# Mutating a minibinder against a TIGR02646 family protein

The target is a TIGR02646 family protein from Flavobacteriales.

Target sequence: MRHLDRLPKPNKLIQKEEEWTNLFVESGKLRPDNSKYGHKDILADLNTISYYKCFYSEQKLKGIPKEIDHHIEVAERKDLAYDWDNLYLSSTICNNKLPNKTISVNDVLNPFTNSDEEIEAHLTFEDECITAKDGSKLGFDTIKKYRLNSELLDSLRGKQLIMFYKVLDIVRQNQVKEQRDVFSEDEKEALCRFVQPDYSFSLMFRLLLKKHNL

Starting binder sequence: MEAAFRELAALRRELRALPSPPPSAPHRRRFRRASRRLLRIFSRFFLAPPSSYGSEEDFFRFRSALNAALEVIE

Structure prediction before any mutation:
Amino acid sequence: MRHLDRLPKPNKLIQKEEEWTNLFVESGKLRPDNSKYGHKDILADLNTISYYKCFYSEQKLKGIPKEIDHHIEVAERKDLAYDWDNLYLSSTICNNKLPNKTISVNDVLNPFTNSDEEIEAHLTFEDECITAKDGSKLGFDTIKKYRLNSELLDSLRGKQLIMFYKVLDIVRQNQVKEQRDVFSEDEKEALCRFVQPDYSFSLMFRLLLKKHNL
Amino acid sequence: MEAAFRELAALRRELRALPSPPPSAPHRRRFRRASRRLLRIFSRFFLAPPSSYGSEEDFFRFRSALNAALEVIE
């Protein structure tokens, strides 16, 4: 999870949100239409917000199954079924009904309302494994609600760490040959790419680089 | 440096002894644990400053052994 900023409401929702919401609420249906809230223009803007990443885990979703999560459950607030601020891009893992439904959105971190500094106060990593920082209940409930410690996410974070260490291997080879302990500006830039908004699991690398004064 | 070489050698033996691909949940768990240990060795080695590596020869030898172990799990 990292801080995200909403784009302006998509033109499709400006035009249709009120109509679509009224029809759904009046219909007595249990589920809104995926062809509406999953409209190509809405999905394109959700992808742009996070650079194609899950809003919860930061997993890249381009070319793999993804979902549009109703952040506040439709069963609780039918009137929010097409609300722009209630539509979250999610992996299927993070959108698991059982842990997600048993933990309130008010008891967890949120990428739009929490700063990066607030997120870092509650979440940390032991290599590829996400944990609650200093036994934080907020961190623990966030990990539990969105399954951020799933084995698949551990494996994907581990793969991204290997990519980082392959870059660091090249850096260390040059430093050894030059008898140098100090990183060059180009070396810092290459390593700092992993903390950019468009890189997978950027929170993990931001904490890794801070821990090692990079 | 010698302790790190011993740990890596033990880990490579463990990874080579596992079936590929892992045929069962117990085998997958062993593979994951060994892979996590390998990542910790990578972390400790490359995050340390070059002055801590000993000789240039030791650096290149250990780095080669690490990358060879990585290929076993890929």
């Amino acid at each position: 999870m990292r801080h995200l900023d909403r784009l302006p409401k998509p033109n499709k929702l400006i035009q249709k949100e009120e109509e679509w919401t009224n029809l759904f609420v009046e219909s007595g249906k249990l589920r809104p239409d995926n062809s509406k809230y999953g409209h190509k223009d809405i999905l394109a803007d959700l992808n742009t917000i996070s650079y194609y990443k899950c809003f919860y885990s930061e997993q890249k979703l381009k070319g793999i199954p993804k979902e549009i999560d109703h952040h506040i459950e439709v069963a609780e607030r039918k009137d929010l079924a097409y609300d722009w601020d209630n539509l979250y891009l999610s992996s299927t893992i993070c959108n698991n009904k059982l842990p997600n439904k048993t933990i309130s959105v008010n008891d967890v971190l949120n990428p739009f309302t929490n700063s990066d500094e607030e997120i870092e106060a509650h979440l940390t990593f032991e290599d590829e494994c996400i944990t609650a920082k200093d036994g934080s209940k907020l961190g623990f409930d966030t990990i539990k609600k969105y399954r951020l410690n799933s084995e698949l996410l551990d494996s994907l974070r581990g793969k991204q760490l290997i990519m980082f260490y392959k870059v660091l291997d090249i850096v260390r080879q040059n430093q050894v040959k030059e008898q140098r302990d100090v990183f060059s500006e180009d070396e810092k830039e290459a390593l700092c790419r992993f903390v950019q908004p468009d890189y997978s699991f950027s929170l993990m690398f931001r904490l890794l680089l801070k821990k090692h004064n990079l | 440096m010698e302790a790190a070489f011993r740990e890596l050698a033990a880990l490579r033996r463990e990874l080579r002894a596992l079936p590929s691909p892992p045929p069962s949940a117990p085998h997958r768990r062993r593979f994951r644990r060994a892979s996590r240990r390998l990542l910790r060795i990578f972390s400790r080695f490359f995050l340390a400053p070059p002055s801590s590596y000993g000789s240039e020869e030791d650096f290149f030898r250990f780095r080669s052994a690490l990358n060879a172990a990585l290929e076993v799990i890929e």

All structures and binding effects here are model predictions, so experiments might show something different.

## Round 1: L39Y and S51V

Are L39Y and S51V bad news for binding?

Result: Yes, predicted binding suffers, and the starting design remains the parent. On binder helix 2, Tyr39 keeps leucine's contact with target Glu128 and reaches Gly158 and Ile162 too. In the following loop, Val51 loses the hydrogen bonds that serine makes to target Asp181. That loss plausibly hurts, although the two mutations cannot be judged separately.

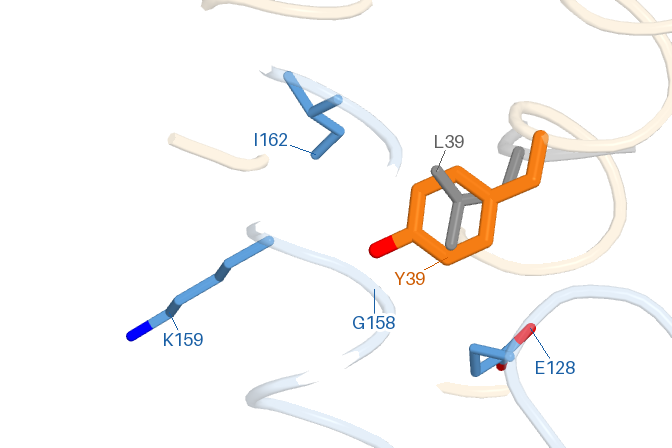
L39Y beside target Glu128, Gly158 and Ile162, with the old side chain gray, the new one orange and target residues blue. The close-ups each come from a single predicted structure, whose polar contacts are dashed; the text counts only contacts that most of the models share.

## Round 2: F59Q and E74D

True or false: F59Q with E74D costs the binder some of its binding?

Result: True, modelled binding weakens, so the parent stays. Phe59, on binder helix 3, lies against target Arg172, Gln173 and Val176, whereas glutamine only grazes Val176. At the binder's end, the shorter Asp74 loses glutamate's salt bridge to target Lys166. Either loss could be responsible.

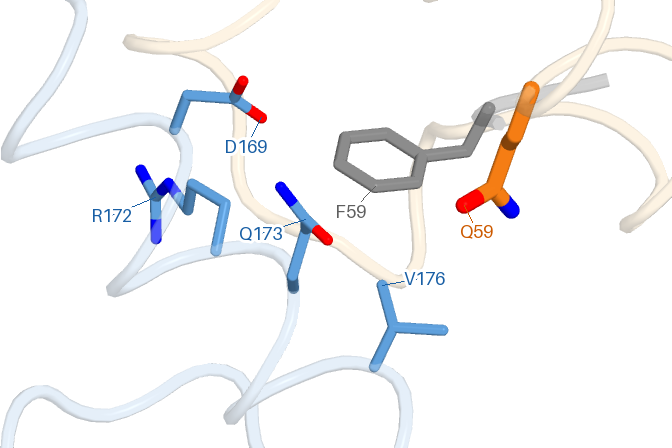
F59Q with target Arg172, Gln173 and Val176.

## Round 3: S43R

If we make S43R, do we lose affinity?

Result: No, predicted affinity is about the same, and the parent is unchanged. Ser43, on binder helix 2, touches target Tyr165 and hydrogen-bonds to it. Arginine instead forms a salt bridge with target Asp127, apparently an even trade of polar interactions.

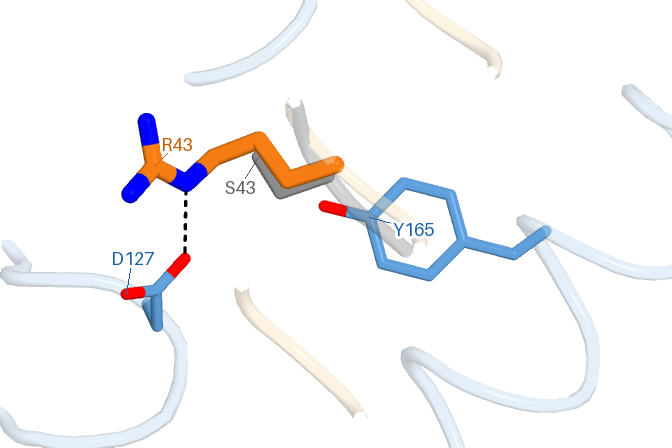
S43R with target Asp127 and Tyr165.

## Round 4: R32Y and R63E

What is the call on R32Y with R63E: keep, cut or indifferent?

Result: Cut; computed binding is far worse. On binder helix 2, Tyr32 exchanges arginine's salt bridge with target Glu151 for a hydrogen bond to Asp154. On helix 3, Glu63 hydrogen-bonds to target Gln173 but puts a negative charge beside Asp169, arginine's former salt-bridge partner. Lost attraction and new repulsion probably add up.

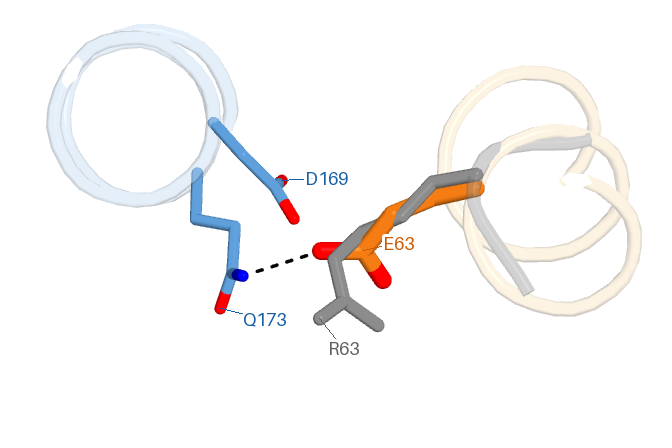
R63E with target Asp169 and Gln173.

## Round 5: F42Y and L47M

Is the variant with F42Y and L47M better than the parent, worse or the same?

Result: About the same in predicted binding, and neither mutation is carried forward. Both sit on binder helix 2. Tyr42 rests on target Tyr165 as phenylalanine does, while Met47 keeps leucine's contacts with target Tyr165, Leu168 and His212 and adds Leu208. These conservative replacements seem to do much the same job as the originals.

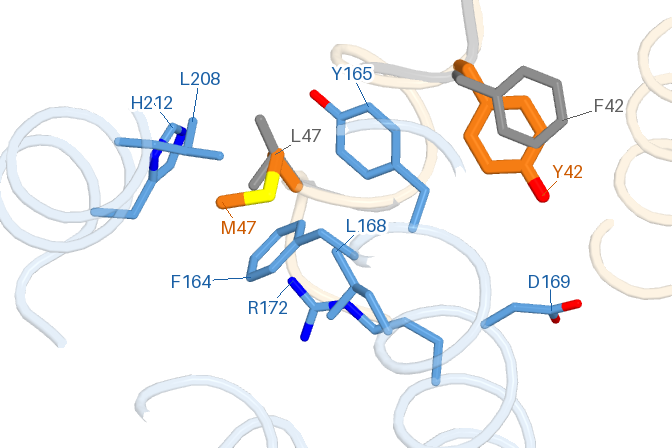
L47M and F42Y among target Tyr165, Leu168, Leu208 and His212.

## Round 6: R63I

How does R63I rank against the parent?

Result: Below it in modelled binding, so the binder keeps Arg63. Isoleucine still meets target Gln173 but has no charge to pair with Asp169. Binder Leu47 and Leu70 also lose touch with target Leu168 and Ile162, respectively. Together with round 4, this suggests that Asp169 is best met by a positive side chain.

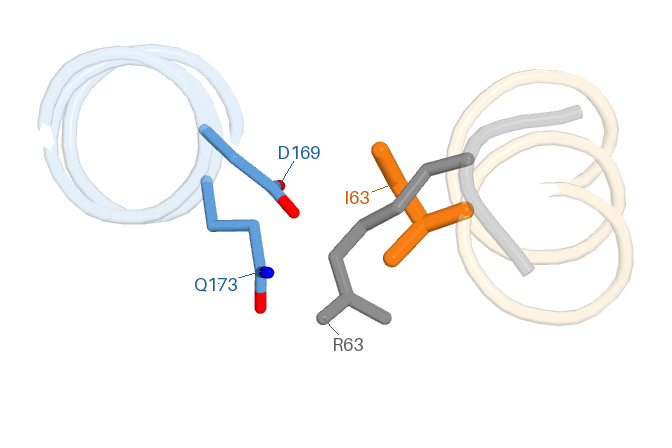
R63I near target Asp169 and Gln173.

## Round 7: L47M and A48S

Frankly, do L47M and A48S spell trouble for binding?

Result: No, the prediction is neutral, and the parent stands. Binder Met47 touches the same target residues as leucine. In the adjoining loop, Ser48 preserves alanine's hydrogen bond to target Arg172. That bond runs through the backbone, which may be why another small residue serves equally well.

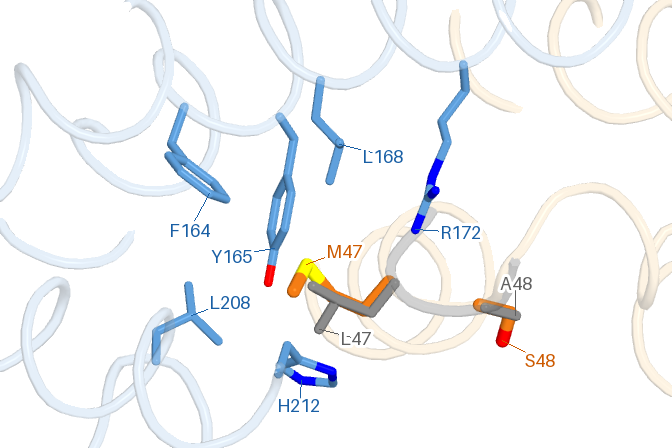
L47M and A48S with target Tyr165, Leu168, Arg172 and His212.

## Round 8: F59W

True or false: F59W weakens the binder's hold on the target?

Result: False; predicted binding improves, and this variant becomes the parent. Binder Trp59 lies against the same target residues as phenylalanine: Arg172, Gln173 and Val176. Its larger ring system probably covers their nonpolar parts more fully. Nearby, binder Pro50 and Phe60 gain contact with target Val176, although binder Tyr53 lets go of target Arg172.

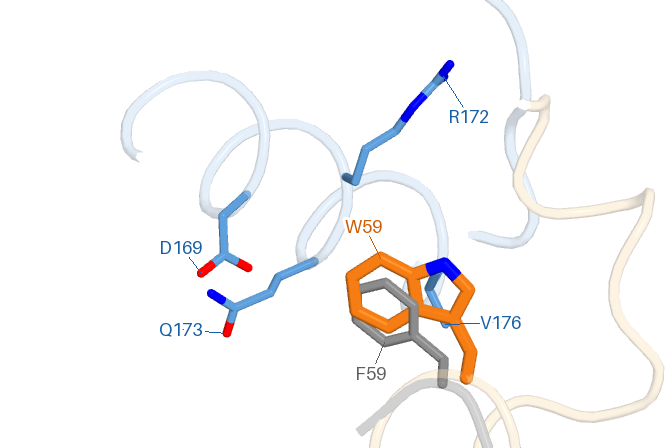
F59W beside target Arg172, Gln173 and Val176.

## Round 9: L47F

Does affinity fall if we make L47F?

Result: No, computed affinity holds roughly steady, and the parent keeps leucine. Binder Phe47 gives up target Tyr165, retains Leu168 and His212, and reaches Phe164, Leu208 and Leu214. Binder Ser43 loses its hydrogen bond to target Tyr165, so the wider hydrophobic contact may be offset by what is surrendered.

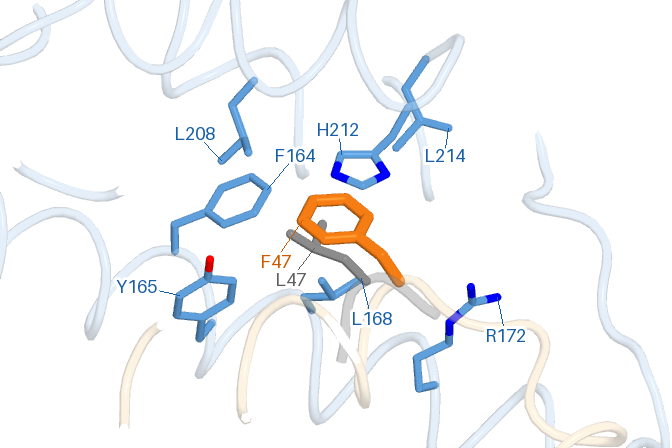
L47F among target Phe164, Leu168, Leu208, His212 and Leu214.

## Round 10: L39N

Should L39N be kept, cut or treated with indifference?

Result: Cut; predicted binding worsens sharply. Binder Leu39 leans on target Glu128, whereas asparagine finds no lasting contact, and the hydrogen bond from binder Ser43 to target Tyr165 disappears. Asparagine is polar and less suited to a helix than leucine, so poorer packing and a less stable helix 2 are both possible causes.

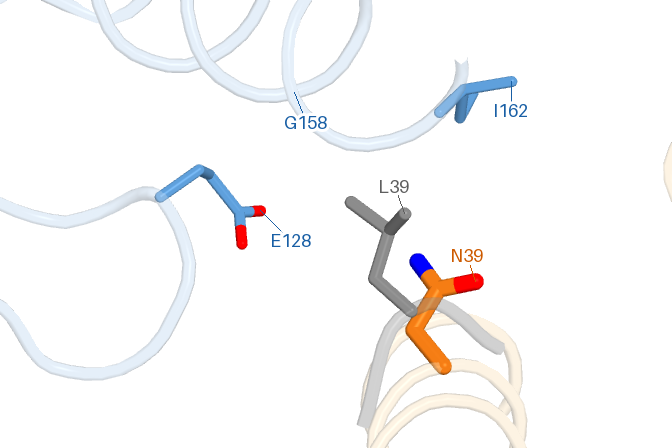
L39N with target Glu128, Gly158 and Ile162.

## Round 11: A48R

Does A48R bind better than the parent, worse or the same?

Result: Far worse in the prediction, so Ala48 stays. Binder Arg48 keeps the backbone hydrogen bond to target Arg172, and the mixed gains and losses elsewhere do not explain so large a drop. Since serine is tolerated here in round 7, arginine's bulk or its positive charge near Arg172 may be the difficulty.

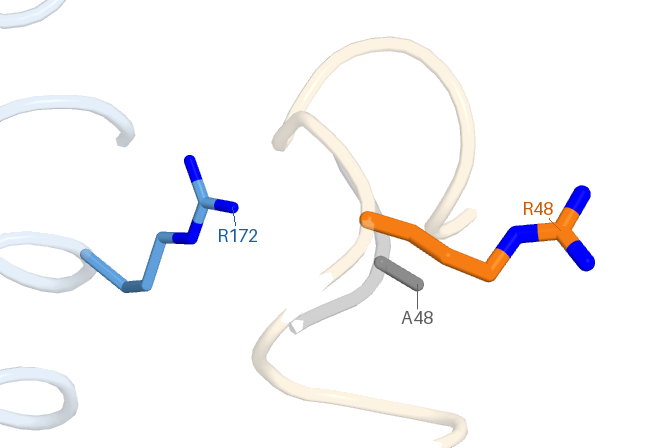
A48R beside target Arg172.

## Round 12: F42L and N67F

Where does the variant with F42L and N67F stand relative to the parent?

Result: Above it in modelled binding, and both mutations enter the new parent. Binder Leu42 maintains phenylalanine's contact with target Tyr165. On helix 3, Phe67 replaces asparagine's hydrogen bond to target Asp169 with packing against Lys166 and Asp169. A ring can lie along the carbon portions of charged side chains, which may help here, but neither mutation is tested alone.

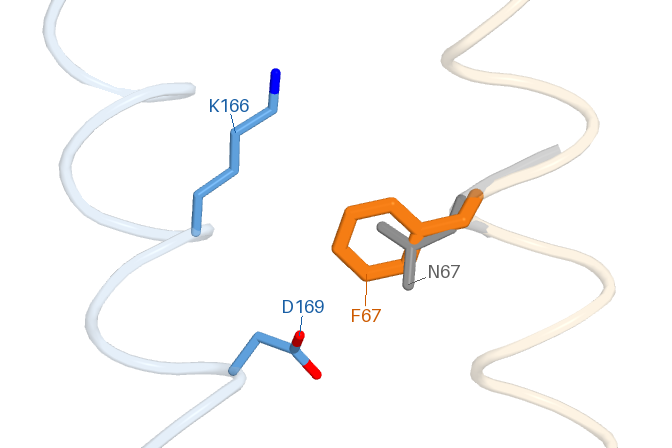
N67F with target Lys166 and Asp169.

## Round 13: L47F, F60R, A69V and L70I

Is it bad news for binding to combine L47F, F60R, A69V and L70I?

Result: No, good news: predicted binding rises, and all four pass into the parent. Binder Phe47 keeps leucine's contacts with target Tyr165 and His212 and adds the hydrophobic Phe164, Leu168 and Leu208. On helix 3, Arg60 only skims target Gln173 and Val176, where phenylalanine sits more closely. Ile70 has a lighter touch on target Ile162 than leucine, and position 69 makes no stable contact before or after. Phe47 looks helpful, but L47F alone is neutral in round 9, so the credit belongs to the set.

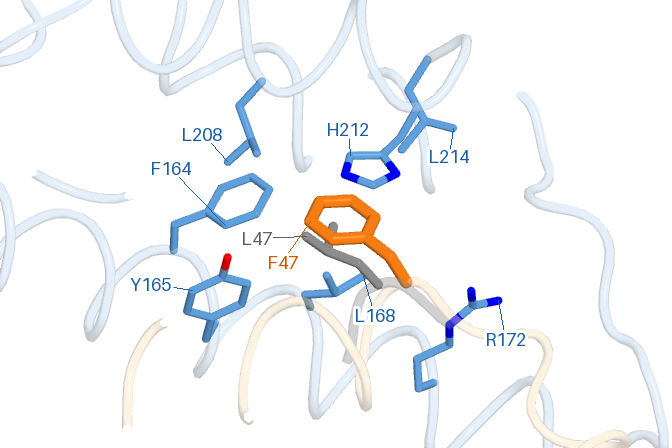
L47F with target Phe164, Tyr165, Leu168, Leu208 and His212.

## Round 14: F46L

True or false: F46L sacrifices some binding?

Result: False; computed binding is essentially retained, and the parent keeps Phe46. On binder helix 2, leucine still meets target Tyr165, Leu168 and Asp169. It stops resting against target Arg172 but preserves the backbone hydrogen bond to it. A smaller hydrophobic side chain appears sufficient.

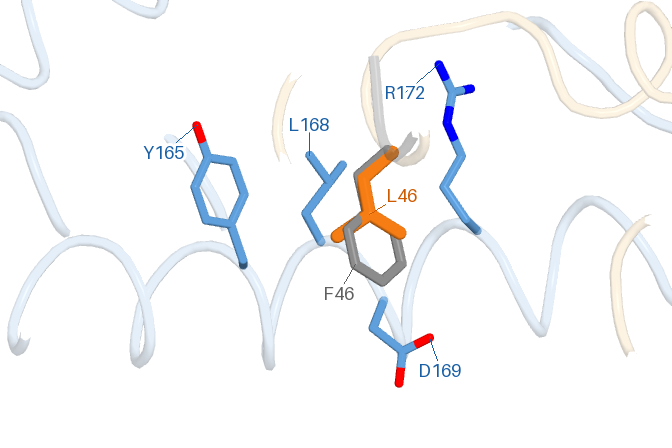
F46L among target Tyr165, Leu168, Asp169 and Arg172.

## Round 15: S43R

If we make S43R in the current parent, is affinity lost?

Result: No, predicted affinity hardly moves, and the mutation is not adopted. Binder Ser43 now only brushes target Asp127, Tyr165 and His212. Arginine lies against His212 and forms a salt bridge with Asp127, but it also approaches the target's positive Lys211, which may cancel the benefit.

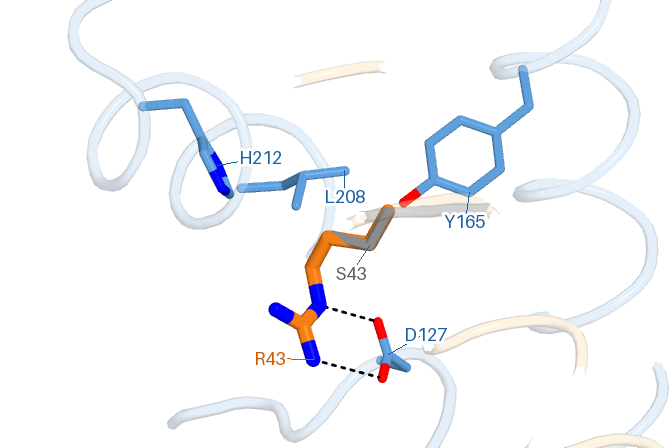
S43R near target Asp127, Tyr165 and His212.

## Round 16: R32E and L39V

Keep, cut or indifferent: what is the verdict on R32E with L39V?

Result: Cut; modelled binding declines. Binder Glu32 still touches target Glu151, but like charges now face each other where arginine makes a salt bridge. Binder Val39 keeps leucine's contact with target Leu161 and shifts from Glu128 to Asp127. The charge reversal is a likely cause, though the smaller valine may contribute.

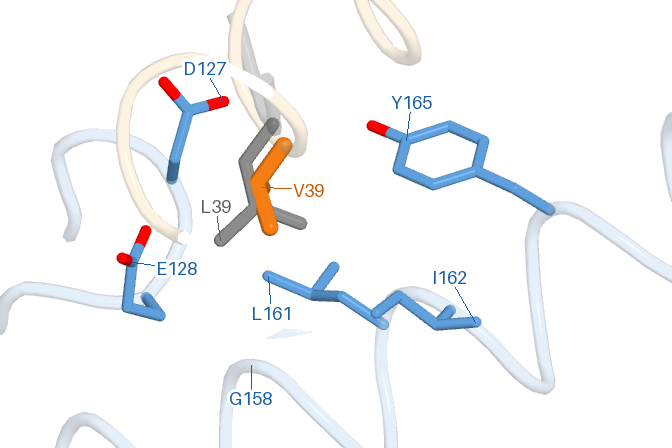
L39V with target Asp127, Glu128 and Leu161.

## Round 17: L39Y, F46R, W59L and R60D

Is binding better, worse or the same with L39Y, F46R, W59L and R60D?

Result: Predicted binding is much worse, and the parent stays. Binder Tyr39 trades target Leu161 for Asp127, Gly158 and Ile162, and binder Arg46 adds a salt bridge to target Asp169 while bringing a charge beside the hydrophobic Leu168. Binder Leu59 loses tryptophan's contacts with target Arg172 and Gln173 and scarcely reaches Val176, and binder Asp60 loses even arginine's light contacts. Harm from removing the ring at 59 would fit rounds 2 and 8, but any of the four could contribute.

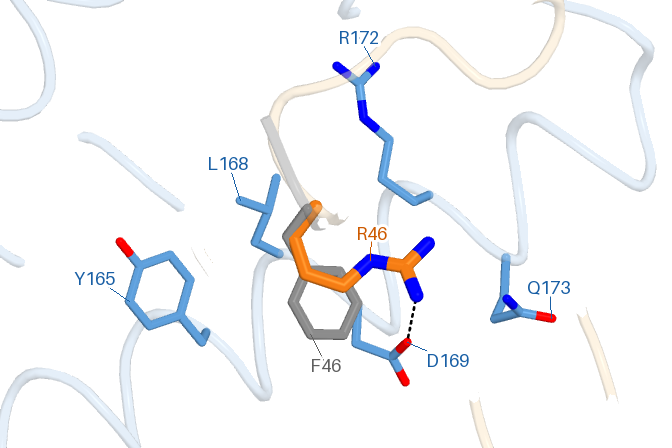
F46R among target Tyr165, Leu168, Asp169 and Arg172.

## Round 18: R60Y

How should R60Y be ranked against the parent?

Result: About level in computed binding, so Arg60 remains. Binder Tyr60 settles against target Gln173 and Val176, which arginine only grazes. The closer contact brings no clear gain, suggesting that this position contributes little.

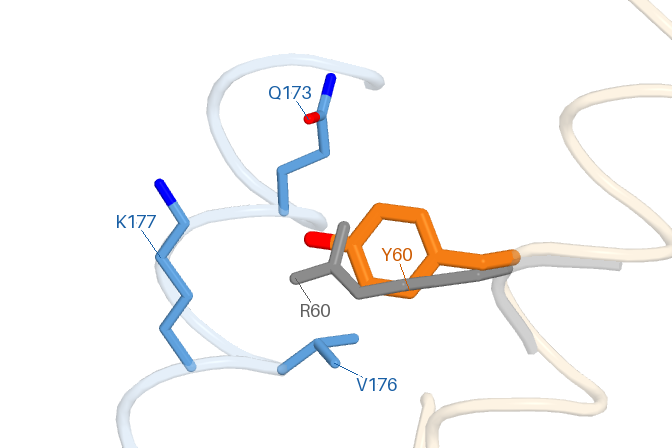
R60Y with target Gln173, Val176 and Lys177.

## The final design

The best design is the parent formed in round 13, carrying F42L, L47F, F59W, F60R, N67F, A69V and L70I. It is predicted to bind far better than the starting design, and its interface is modelled with confidence.

Final binder sequence: MEAAFRELAALRRELRALPSPPPSAPHRRRFRRASRRLLRILSRFFFAPPSSYGSEEDWRRFRSALFAVIEVIE

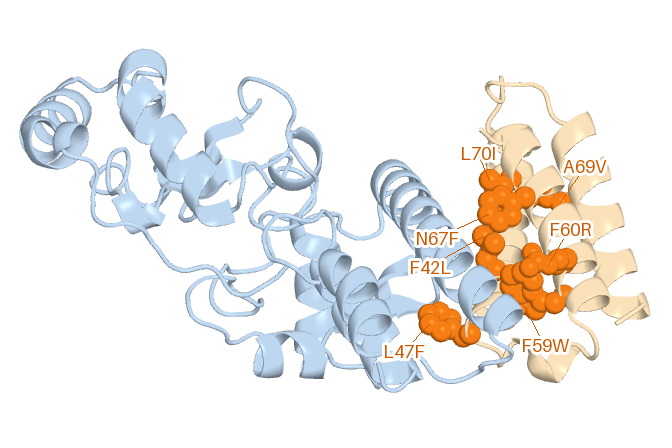
The whole final complex, with the target pale blue, the binder pale orange and side chains that differ from the start as orange spheres.

## What does this target want from a binder?

The predictions favor hydrophobic coverage of the target helix that runs through Leu161, Tyr165, Leu168, Arg172 and Val176. The clearest gain comes from a large aromatic residue at binder position 59, where tryptophan beats phenylalanine. Leucine is favored at 39, and either phenylalanine or leucine serves at 46. Position 47 accepts leucine, methionine or phenylalanine, while Leu42 and Phe67 are supported as a pair.

Around this surface, the favored designs match the target's charges: binder Arg63 pairs with target Asp169, binder Arg32 with target Glu151, and binder Glu74 with target Lys166. Of these, only Arg63 is tested alone. They also retain backbone hydrogen bonds from binder positions 46 to 48 to target Arg172, with a small residue at 48, and hydrogen bonds from binder Ser51 to target Asp181. Binder positions 43 and 60 allow some variety.

The predictions argue against asparagine at binder position 39, arginine at 48 and removing the positive charge at 63. Combined mutations also caution against an acidic residue at 32 and a smaller, nonaromatic one at 59. Added contacts alone are a poor guide, since several variants gain them with no improvement in predicted binding.